Designing a nanobody against a Sphingobacterium transcriptional repressor

The target was a Sphingobacterium transcriptional repressor, or possibly one domain of it: MNMEILIASLTSHGHRVTTQRVHIMKHLWQKNIISNIDDLYVELRTKQLVSWATVYSTIKLLCQLGWLQLHGSEAGDKYYSWIKK

The starting binder was this nanobody (VHH): DVQLVESGGGLVNPGGSLRLSCAASGRTFSRYPYGWFRQAPGKEREFVVAIPPAGFTEDAVSLEGRFTISRDNAKNTVYLQINSLRPEDTAVYYCASDSDRPSSGDGIEDLFDYWGQGTLVTVSS

Computed backbone of the complex, before any changes:
Amino acid sequence: MNMEILIASLTSHGHRVTTQRVHIMKHLWQKNIISNIDDLYVELRTKQLVSWATVYSTIKLLCQLGWLQLHGSEAGDKYYSWIKK
Amino acid sequence: DVQLVESGGGLVNPGGSLRLSCAASGRTFSRYPYGWFRQAPGKEREFVVAIPPAGFTEDAVSLEGRFTISRDNAKNTVYLQINSLRPEDTAVYYCASDSDRPSSGDGIEDLFDYWGQGTLVTVSS
Repeated sequence: MNMEILIASLTSHGHRVTTQRVHIMKHLWQKNIISNIDDLYVELRTKQLVSWATVYSTIKLLCQLGWLQLHGSEAGDKYYSWIKK
Repeated sequence: DVQLVESGGGLVNPGGSLRLSCAASGRTFSRYPYGWFRQAPGKEREFVVAIPPAGFTEDAVSLEGRFTISRDNAKNTVYLQINSLRPEDTAVYYCASDSDRPSSGDGIEDLFDYWGQGTLVTVSS
């Protein structure tokens, strides 16, 4: 899978693409469903120094740019899935 | 609807301590990060500290560890412990939380879309 398309999507919309953000996106790309952002952060932190705020902001940004879609509600269960992969 | 209600503010002496509470409702509390911000008179609102579900906190560097955030998932409540209070800590303190809305911001401040009404802390001089 080519991360260049994701990186181009972010940079074309004026967003910074740091080494940390690339690691987060690569990890997300390996998942079909993202059901718990905090579990994702804990997994990432065992391998790389990452900020939990950057994990949250990256997911929100991928939703903004039309890569991820949120299912569910704030009062219930929720998960994210890829719109395009 | 998500609601955040702060309490515990008041008048305190320098060097004292105060514990603020934030009761949250209208969501699955344990799945979201929460934070504290403050706004002193005539100043911009500033980030104090935040805590995600995993409990790894992130603080404003300038506050020297005097501010400690914690959460109690059983009570749907976030706390701010303020120690060694100084007159410059006088401010309205706001509880804040992340939302599920998409966001294009890059900073920790940009994660927070839900806000309480605030609770006033006054440190006598």

Numbering runs sequentially along each chain and follows no antibody scheme. On the target, the site covered a helical surface with exposed Trp52 and Tyr56, flanked by Asp38, Tyr41 and Arg45 in one direction and Ser57, Lys60 and Arg21 in another. Next to it lay a strand and loop segment carrying Leu70, Glu74 and Lys78. The binder's CDR1 mainly met that segment, CDR2 sat around Asp38 and Trp52, and CDR3 spread around Lys60.

All structures and binding effects here were computed, not measured. Each variant was built on the best design so far, which I call the reference, and compared with it.

The first variant changed aspartate 113 to glutamate in the binder's CDR3, and predicted affinity decreased. Neither residue held a steady contact with the target. Elsewhere, the binder's Thr28 lost its hydrogen bonds to target Glu74 and Ala75, while its Asp106 picked up target His15. Any cost was probably indirect, perhaps through a shift in the loops.

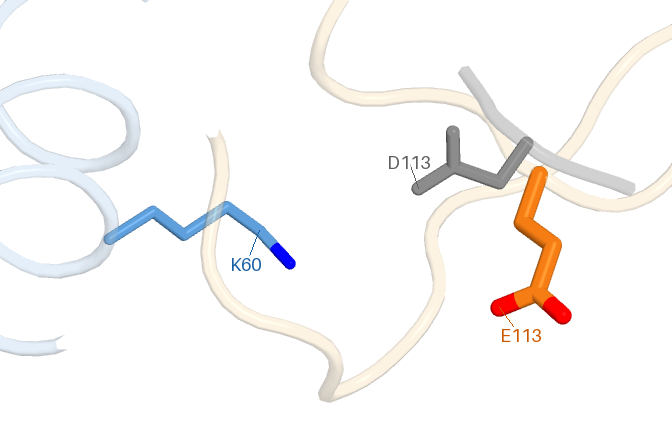
Aspartate 113 to glutamate, with the old side chain in gray, the new one in orange and target Lys60 in blue. Dashes in these pictures mark polar contacts in a single prediction; the text follows the consensus of the predictions, so the two can differ.

Judged against the reference, tyrosine 32 to glutamate in CDR1 greatly diminished predicted binding. The tyrosine had rested against target Glu74 and Lys78 and hydrogen-bonded to the lysine. The variant could not be placed reliably on the target, so its contacts were unknown. Losing the ring and putting an acid beside Glu74 could both have hurt.

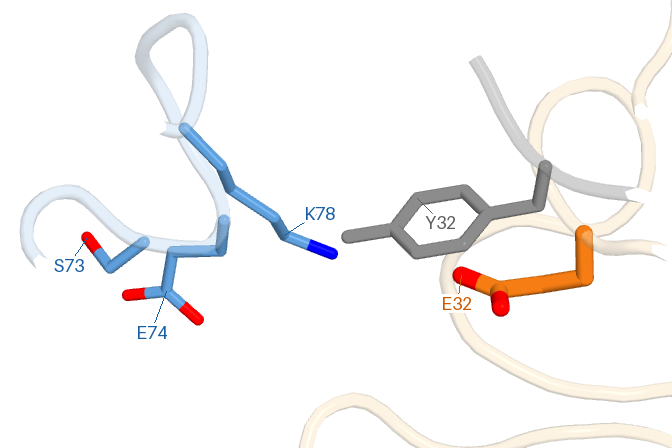
Tyrosine 32 to glutamate, with target Ser73, Glu74 and Lys78.

The computed verdict on leucine 111 to tyrosine in CDR3 was sharply reduced binding. The leucine had nestled among target Trp52, Ala53, Tyr56, Ser57 and Lys60. No trustworthy complex emerged with tyrosine, and my guess is that its longer, rigid side chain did not fit that space.

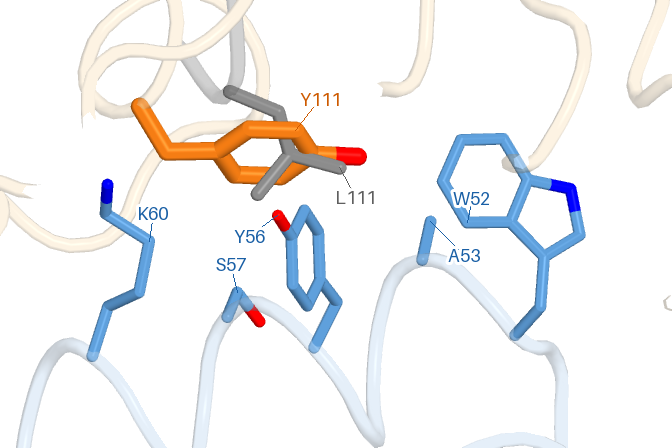
Leucine 111 to tyrosine, with target Trp52, Ala53, Tyr56, Ser57 and Lys60.

The predicted affinity conferred by aspartate 98 to glutamate in CDR3 exceeded that of the reference. Aspartate had formed a salt bridge with target Lys60. Glutamate preserved it and also packed against Lys60 and Tyr56, so the extra methylene seemed to add surface contact without sacrificing the charge pair. This variant became the reference.

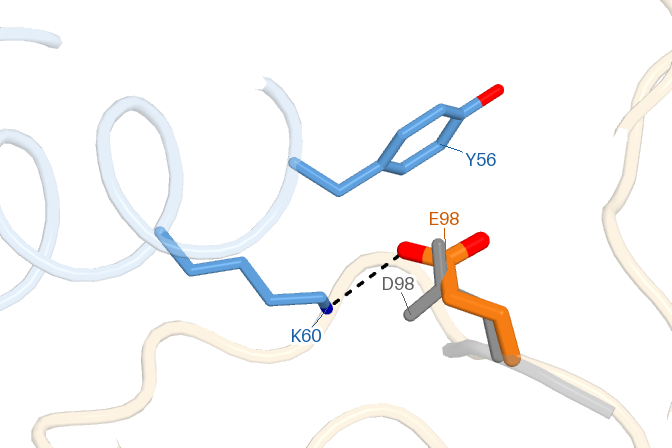
Aspartate 98 to glutamate, with target Tyr56 and Lys60.

With arginine 101 changed to lysine in CDR3, the nanobody was modelled as a much weaker binder. Both residues hydrogen-bonded to target Lys60 through their backbone, so the local contacts did not explain the drop. CDR2 did rearrange, with Pro53 leaving target Asp38 and Phe56 leaving target Arg45 as each found other partners.

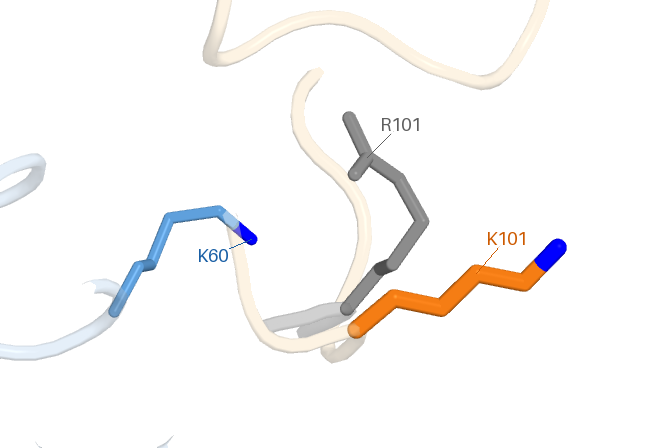
Arginine 101 to lysine, with target Lys60.

When aspartate 106 to arginine was applied in CDR3, binding was expected to weaken severely. The aspartate had been paired with target Arg21, and the variant had no dependable binding pose. Reversing the charge plausibly turned an attraction into repulsion.

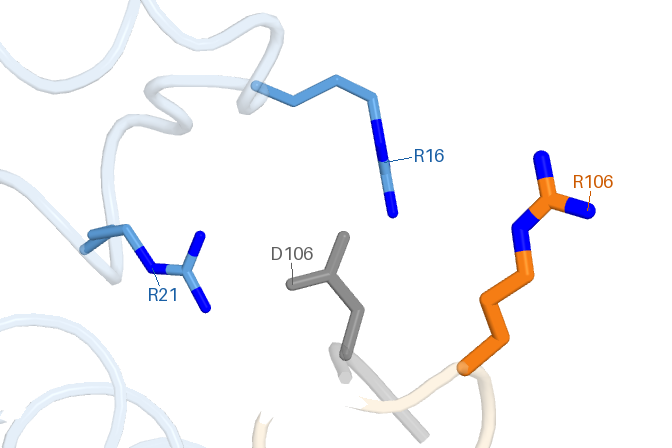
Aspartate 106 to arginine, with the variant laid onto the earlier design's pose beside target Arg16 and Arg21.

Changing proline 52 to serine in CDR2 increased predicted affinity. Proline had only packed against target Trp52, whereas serine did that and also hydrogen-bonded to target Asp38. The binder's Phe56 gained contact with target Asp38, Val42 and Trp52, although its Glu98 slipped off target Tyr56. A hydrogen bond donor near the acid, and perhaps a freer backbone, may have helped seat the loop. The serine was carried forward alongside Glu98.

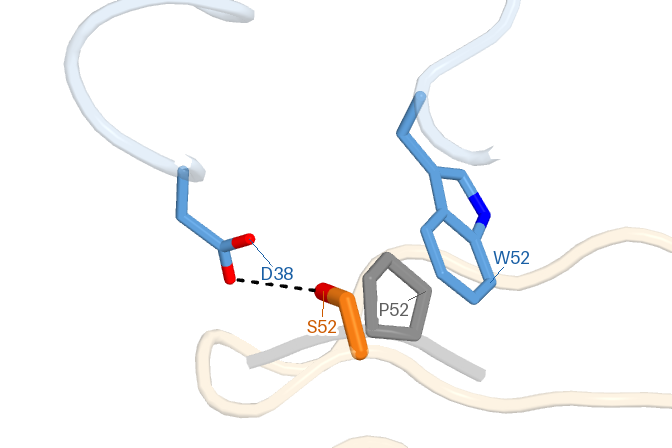
Proline 52 to serine, with target Asp38 and Trp52.

Judged against this new reference, a repeat of tyrosine 32 to glutamate diminished predicted binding. This time there was a pose to inspect: glutamate formed a salt bridge with target Lys78 but gave up the ring's packing against Glu74 and Lys78. The charge pair apparently did not make up for the missing aromatic surface.

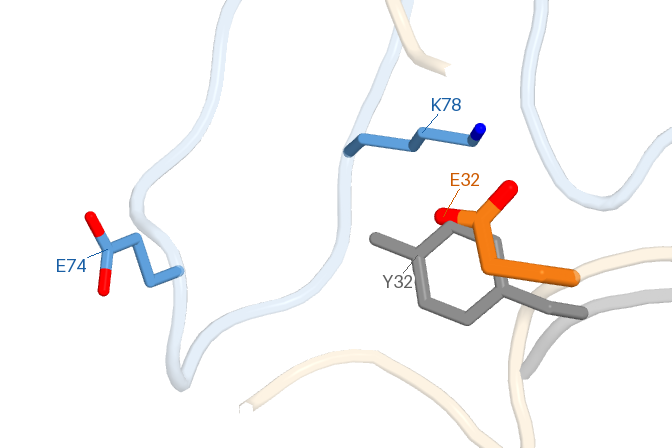
Tyrosine 32 to glutamate in the Ser52 background, with target Glu74 and Lys78.

The verdict on combining tyrosine 32 to histidine, proline 33 to threonine and aspartate 100 to asparagine was reduced binding in the model. In CDR1, histidine only grazed target Glu74 and Gly76, and threonine kept proline's contact with target Trp52 but not with Tyr56. In CDR3, asparagine removed a like-charge encounter with target Glu74 and hydrogen-bonded to it and to Lys78, at the price of the Lys78 salt bridge. Thinner CDR1 packing was a plausible cause, but the three effects could not be separated.

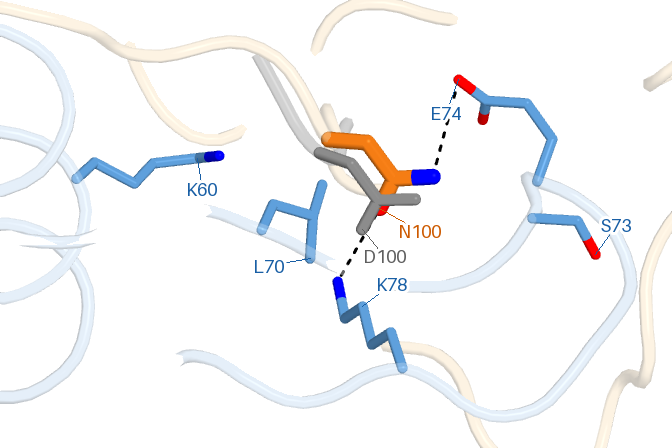
Aspartate 100 to asparagine, with target Lys60, Leu70, Ser73, Glu74 and Lys78.

Together, arginine 31 to serine, alanine 54 to serine and arginine 101 to lysine conferred a predicted affinity about equal to that of the reference. In CDR1, position 31 went from brushing target Gly76 to having no steady contact. In CDR2, Ser54 added a side-chain hydrogen bond to target Asp38, while Lys101 retained the backbone bond to target Lys60. Since that lysine had been so costly alone, either the accompanying changes offset it or its effect depended on the background. None of the three was kept.

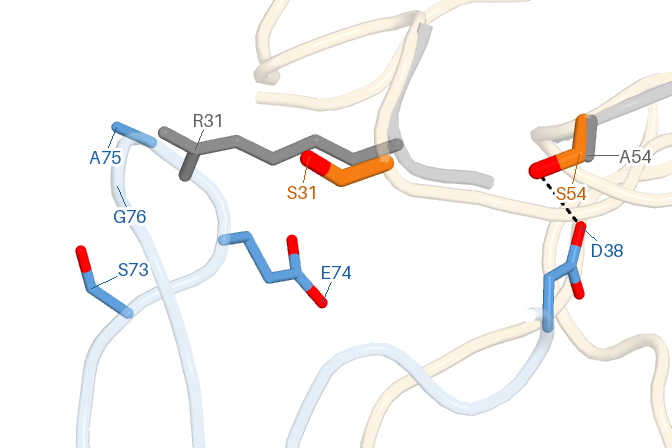
Alanine 54 to serine and arginine 31 to serine, with target Asp38, Glu74 and Gly76.

With serine 52 changed to asparagine, the nanobody was predicted to be about as effective a binder as the reference. Asparagine stayed against target Trp52 but lacked serine's hydrogen bond to Asp38, which the binder's Ala54 and Phe56 also left. Meanwhile its Glu98 regained target Tyr56 and its Ile108 met target Trp52. These shifts may have cancelled out, and they suggested that the serine's bond was not essential. Serine stayed in the reference.

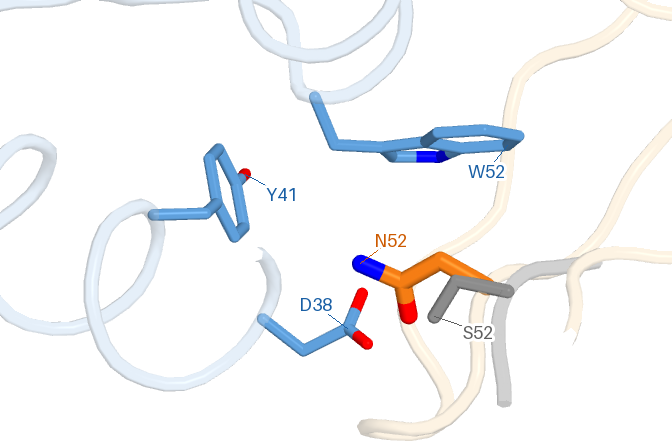
Serine 52 to asparagine, with target Asp38, Tyr41 and Trp52.

Applying leucine 111 to glycine was expected to weaken binding drastically. Leucine's packing against target Ala53, Tyr56, Ser57 and Lys60 shrank to a faint touch on Lys60, and the binder's Ser103 lost its backbone bond to target Leu61. Taken with the tyrosine result, this pointed to a space that needed filling but had limited room.

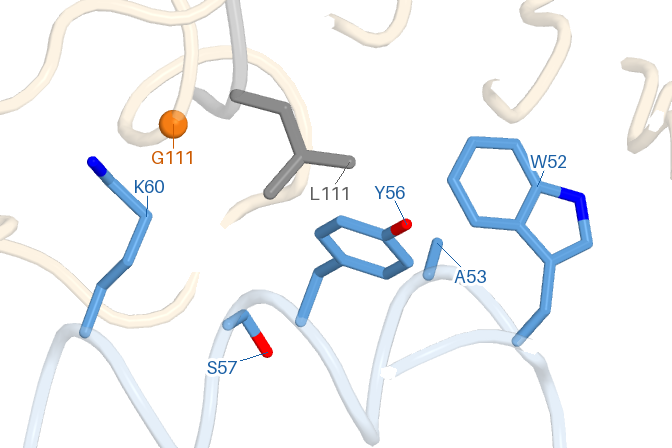
Leucine 111 to glycine, with target Trp52, Ala53, Tyr56, Ser57 and Lys60.

Changing phenylalanine 56 to leucine in CDR2 decreased predicted affinity by a large margin. The ring had lain against target Asp38, Tyr41, Val42, Arg45 and Trp52, and the residue's backbone had hydrogen-bonded to Trp52. Leucine reached only Asp38 and Tyr41, and CDR1 also loosened its hold on target Glu74. Hydrophobicity alone seemed insufficient on a patch better covered by a broad, flat ring.

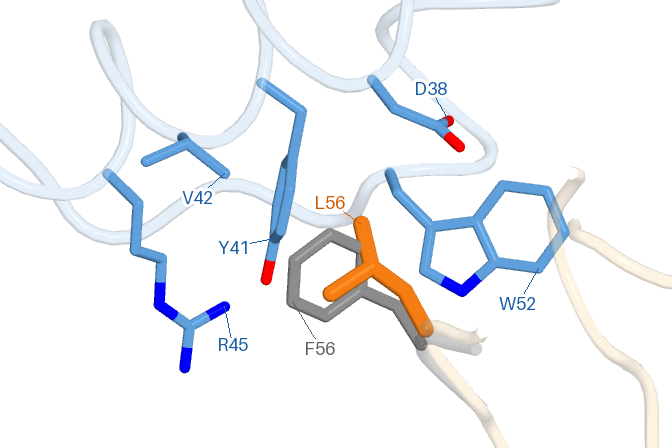
Phenylalanine 56 to leucine, with target Asp38, Tyr41, Val42, Arg45 and Trp52.

Compared with the reference, serine 99 to arginine in CDR3 diminished computed binding. Serine's backbone had hydrogen-bonded to target Lys60, which arginine scarcely reached, and the neighboring Asp100 came off target Leu70. Because the lost bond belonged to the backbone, I suspect that the bulky, positive side chain displaced the loop.

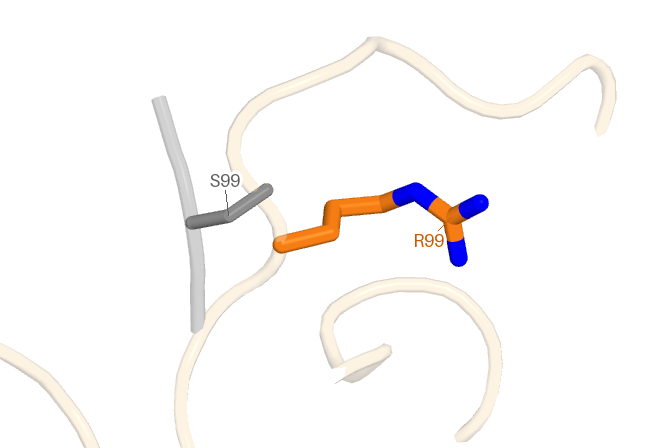
Serine 99 to arginine, with the old binder laid onto the new pose and no target residue close enough to draw.

The predicted verdict on threonine 28 to histidine, serine 52 to asparagine and glutamate 98 to phenylalanine together was improved binding. In CDR1, threonine had only skimmed target Glu74, whereas histidine packed against it and hydrogen-bonded through both side chain and backbone, although the binder's Arg27 lost its salt bridge there. Asn52 now preserved serine's contacts with target Asp38 and Trp52. Phe98 traded the Lys60 salt bridge for packing against target Tyr56. Asparagine alone had been neutral, which hinted at the other two changes, but neither was tested separately. All three entered the reference.

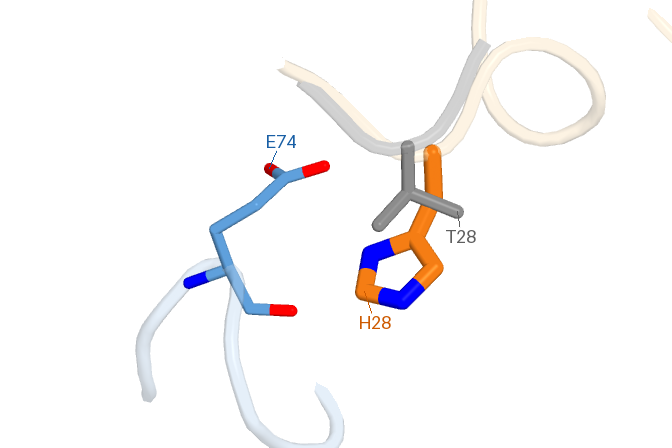
Threonine 28 to histidine, with target Glu74.

The modelled affinity conferred by tyrosine 32 to methionine trailed that of the updated reference. Tyrosine had been hydrogen-bonding to target Glu74 and Lys78 and packing on Glu74. Methionine made no lasting contact, and the binder's His28 lost part of its bonding to Glu74. As with glutamate and histidine, the substitute apparently could not reproduce a ring tipped with a hydroxyl.

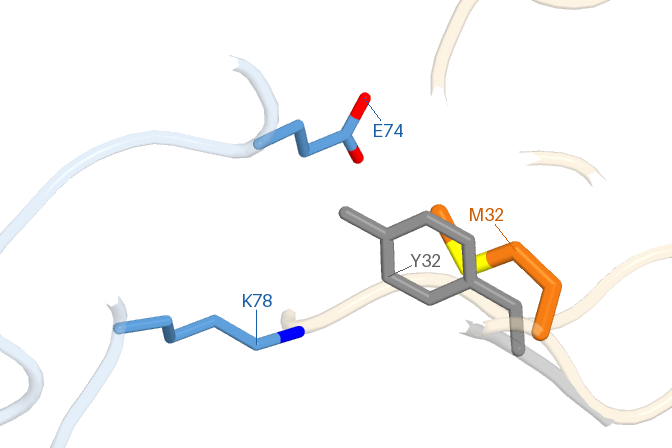
Tyrosine 32 to methionine, with target Glu74 and Lys78.

With aspartate 110 changed to threonine in CDR3, the nanobody was predicted to bind about as well as the reference. Aspartate had only brushed target Lys60, and threonine was similarly marginal near Ser57 and Lys60. The charge seemed to matter little at this distance, and the change was not adopted.

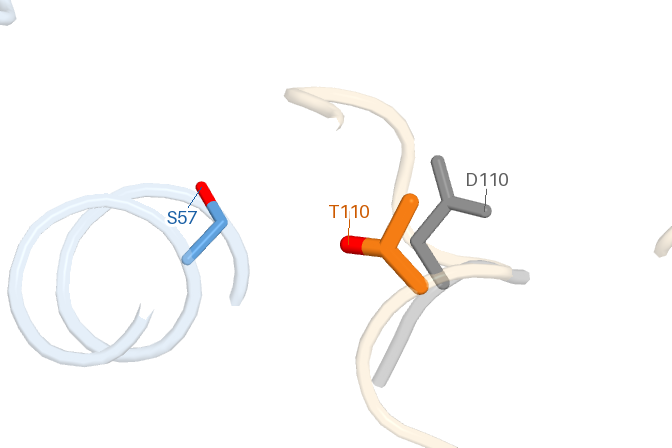
Aspartate 110 to threonine, with target Ser57.

When alanine 54 to arginine was applied, binding was expected to remain essentially unchanged. Alanine had hardly met target Asp38, while arginine packed against it and formed a salt bridge with Asp39. Exposed salt bridges often gain little once desolvation and lost flexibility are paid for, which may have been the case here. Alanine was retained.

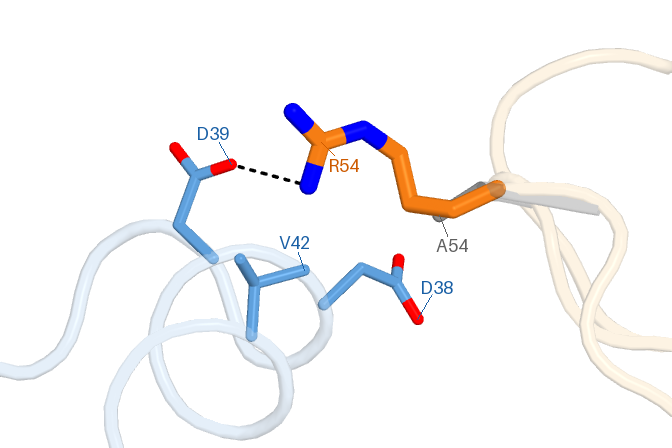
Alanine 54 to arginine, with target Asp38, Asp39 and Val42.

A CDR3 variant combining proline 102 to lysine, serine 104 to threonine and aspartate 106 to glutamate had decreased predicted affinity. Lysine kept proline's contact with target Gln64 but lost Cys63, and threonine dropped serine's slight contacts with target His15, Leu61 and Gln64. Glutamate engaged target His15 and formed a salt bridge with Arg21, which aspartate by then only grazed. The binder's Arg27 and Arg31 also gained salt bridges, but its His28 lost much of its grip on target Glu74. The new charge pairs did not rescue the variant, and no single change could be blamed.

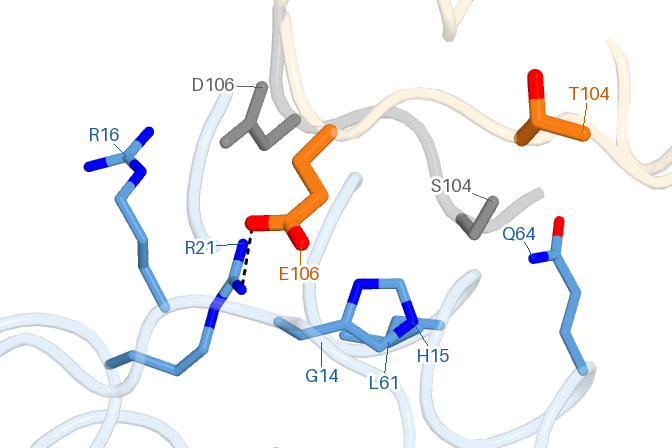
Aspartate 106 to glutamate and serine 104 to threonine, with target His15, Arg21, Leu61 and Gln64.

The best design overall differed from the start by His28, Asn52 and Phe98. It was predicted to bind far better than the starting nanobody, with a confidently modelled interface.

Its sequence was: DVQLVESGGGLVNPGGSLRLSCAASGRHFSRYPYGWFRQAPGKEREFVVAINPAGFTEDAVSLEGRFTISRDNAKNTVYLQINSLRPEDTAVYYCASFSDRPSSGDGIEDLFDYWGQGTLVTVSS

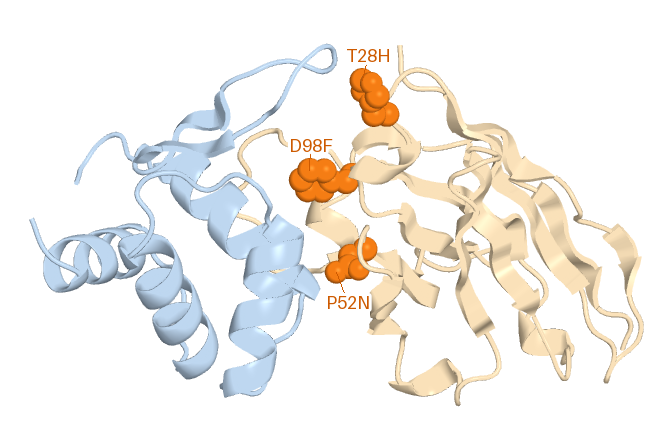
The whole final complex, with the target in pale blue, the binder in pale orange and the side chains that differ from the start as orange spheres.

For this target, the predictions favored well-fitted packing in all three loops. They called for an aromatic at binder position 56, against target Tyr41 and Arg45, and a medium-sized hydrophobic residue such as leucine at 111, against target Ala53, Tyr56 and Ser57. Tyrosine was preferred at 32, where it could engage target Glu74 and Lys78, and the best combination placed histidine at 28 on the same glutamate. Binder position 52 suited a small polar residue, serine or asparagine, between target Asp38 and Trp52. At 98, side chains that reached further than aspartate did well: glutamate on its own, and phenylalanine against target Tyr56 as part of a combination.

The predictions also favored preserving the CDR3 backbone bonds from binder positions 99, 101 and 103 to target Lys60, with serine at 99 and arginine the safer choice at 101. Binder positions 54 and 110 tolerated the changes tried. The things to avoid were removing the rings at 32 or 56, emptying or overfilling the space at 111, putting a positive charge at 106 near target Arg21, and assuming that an extra salt bridge would raise predicted affinity.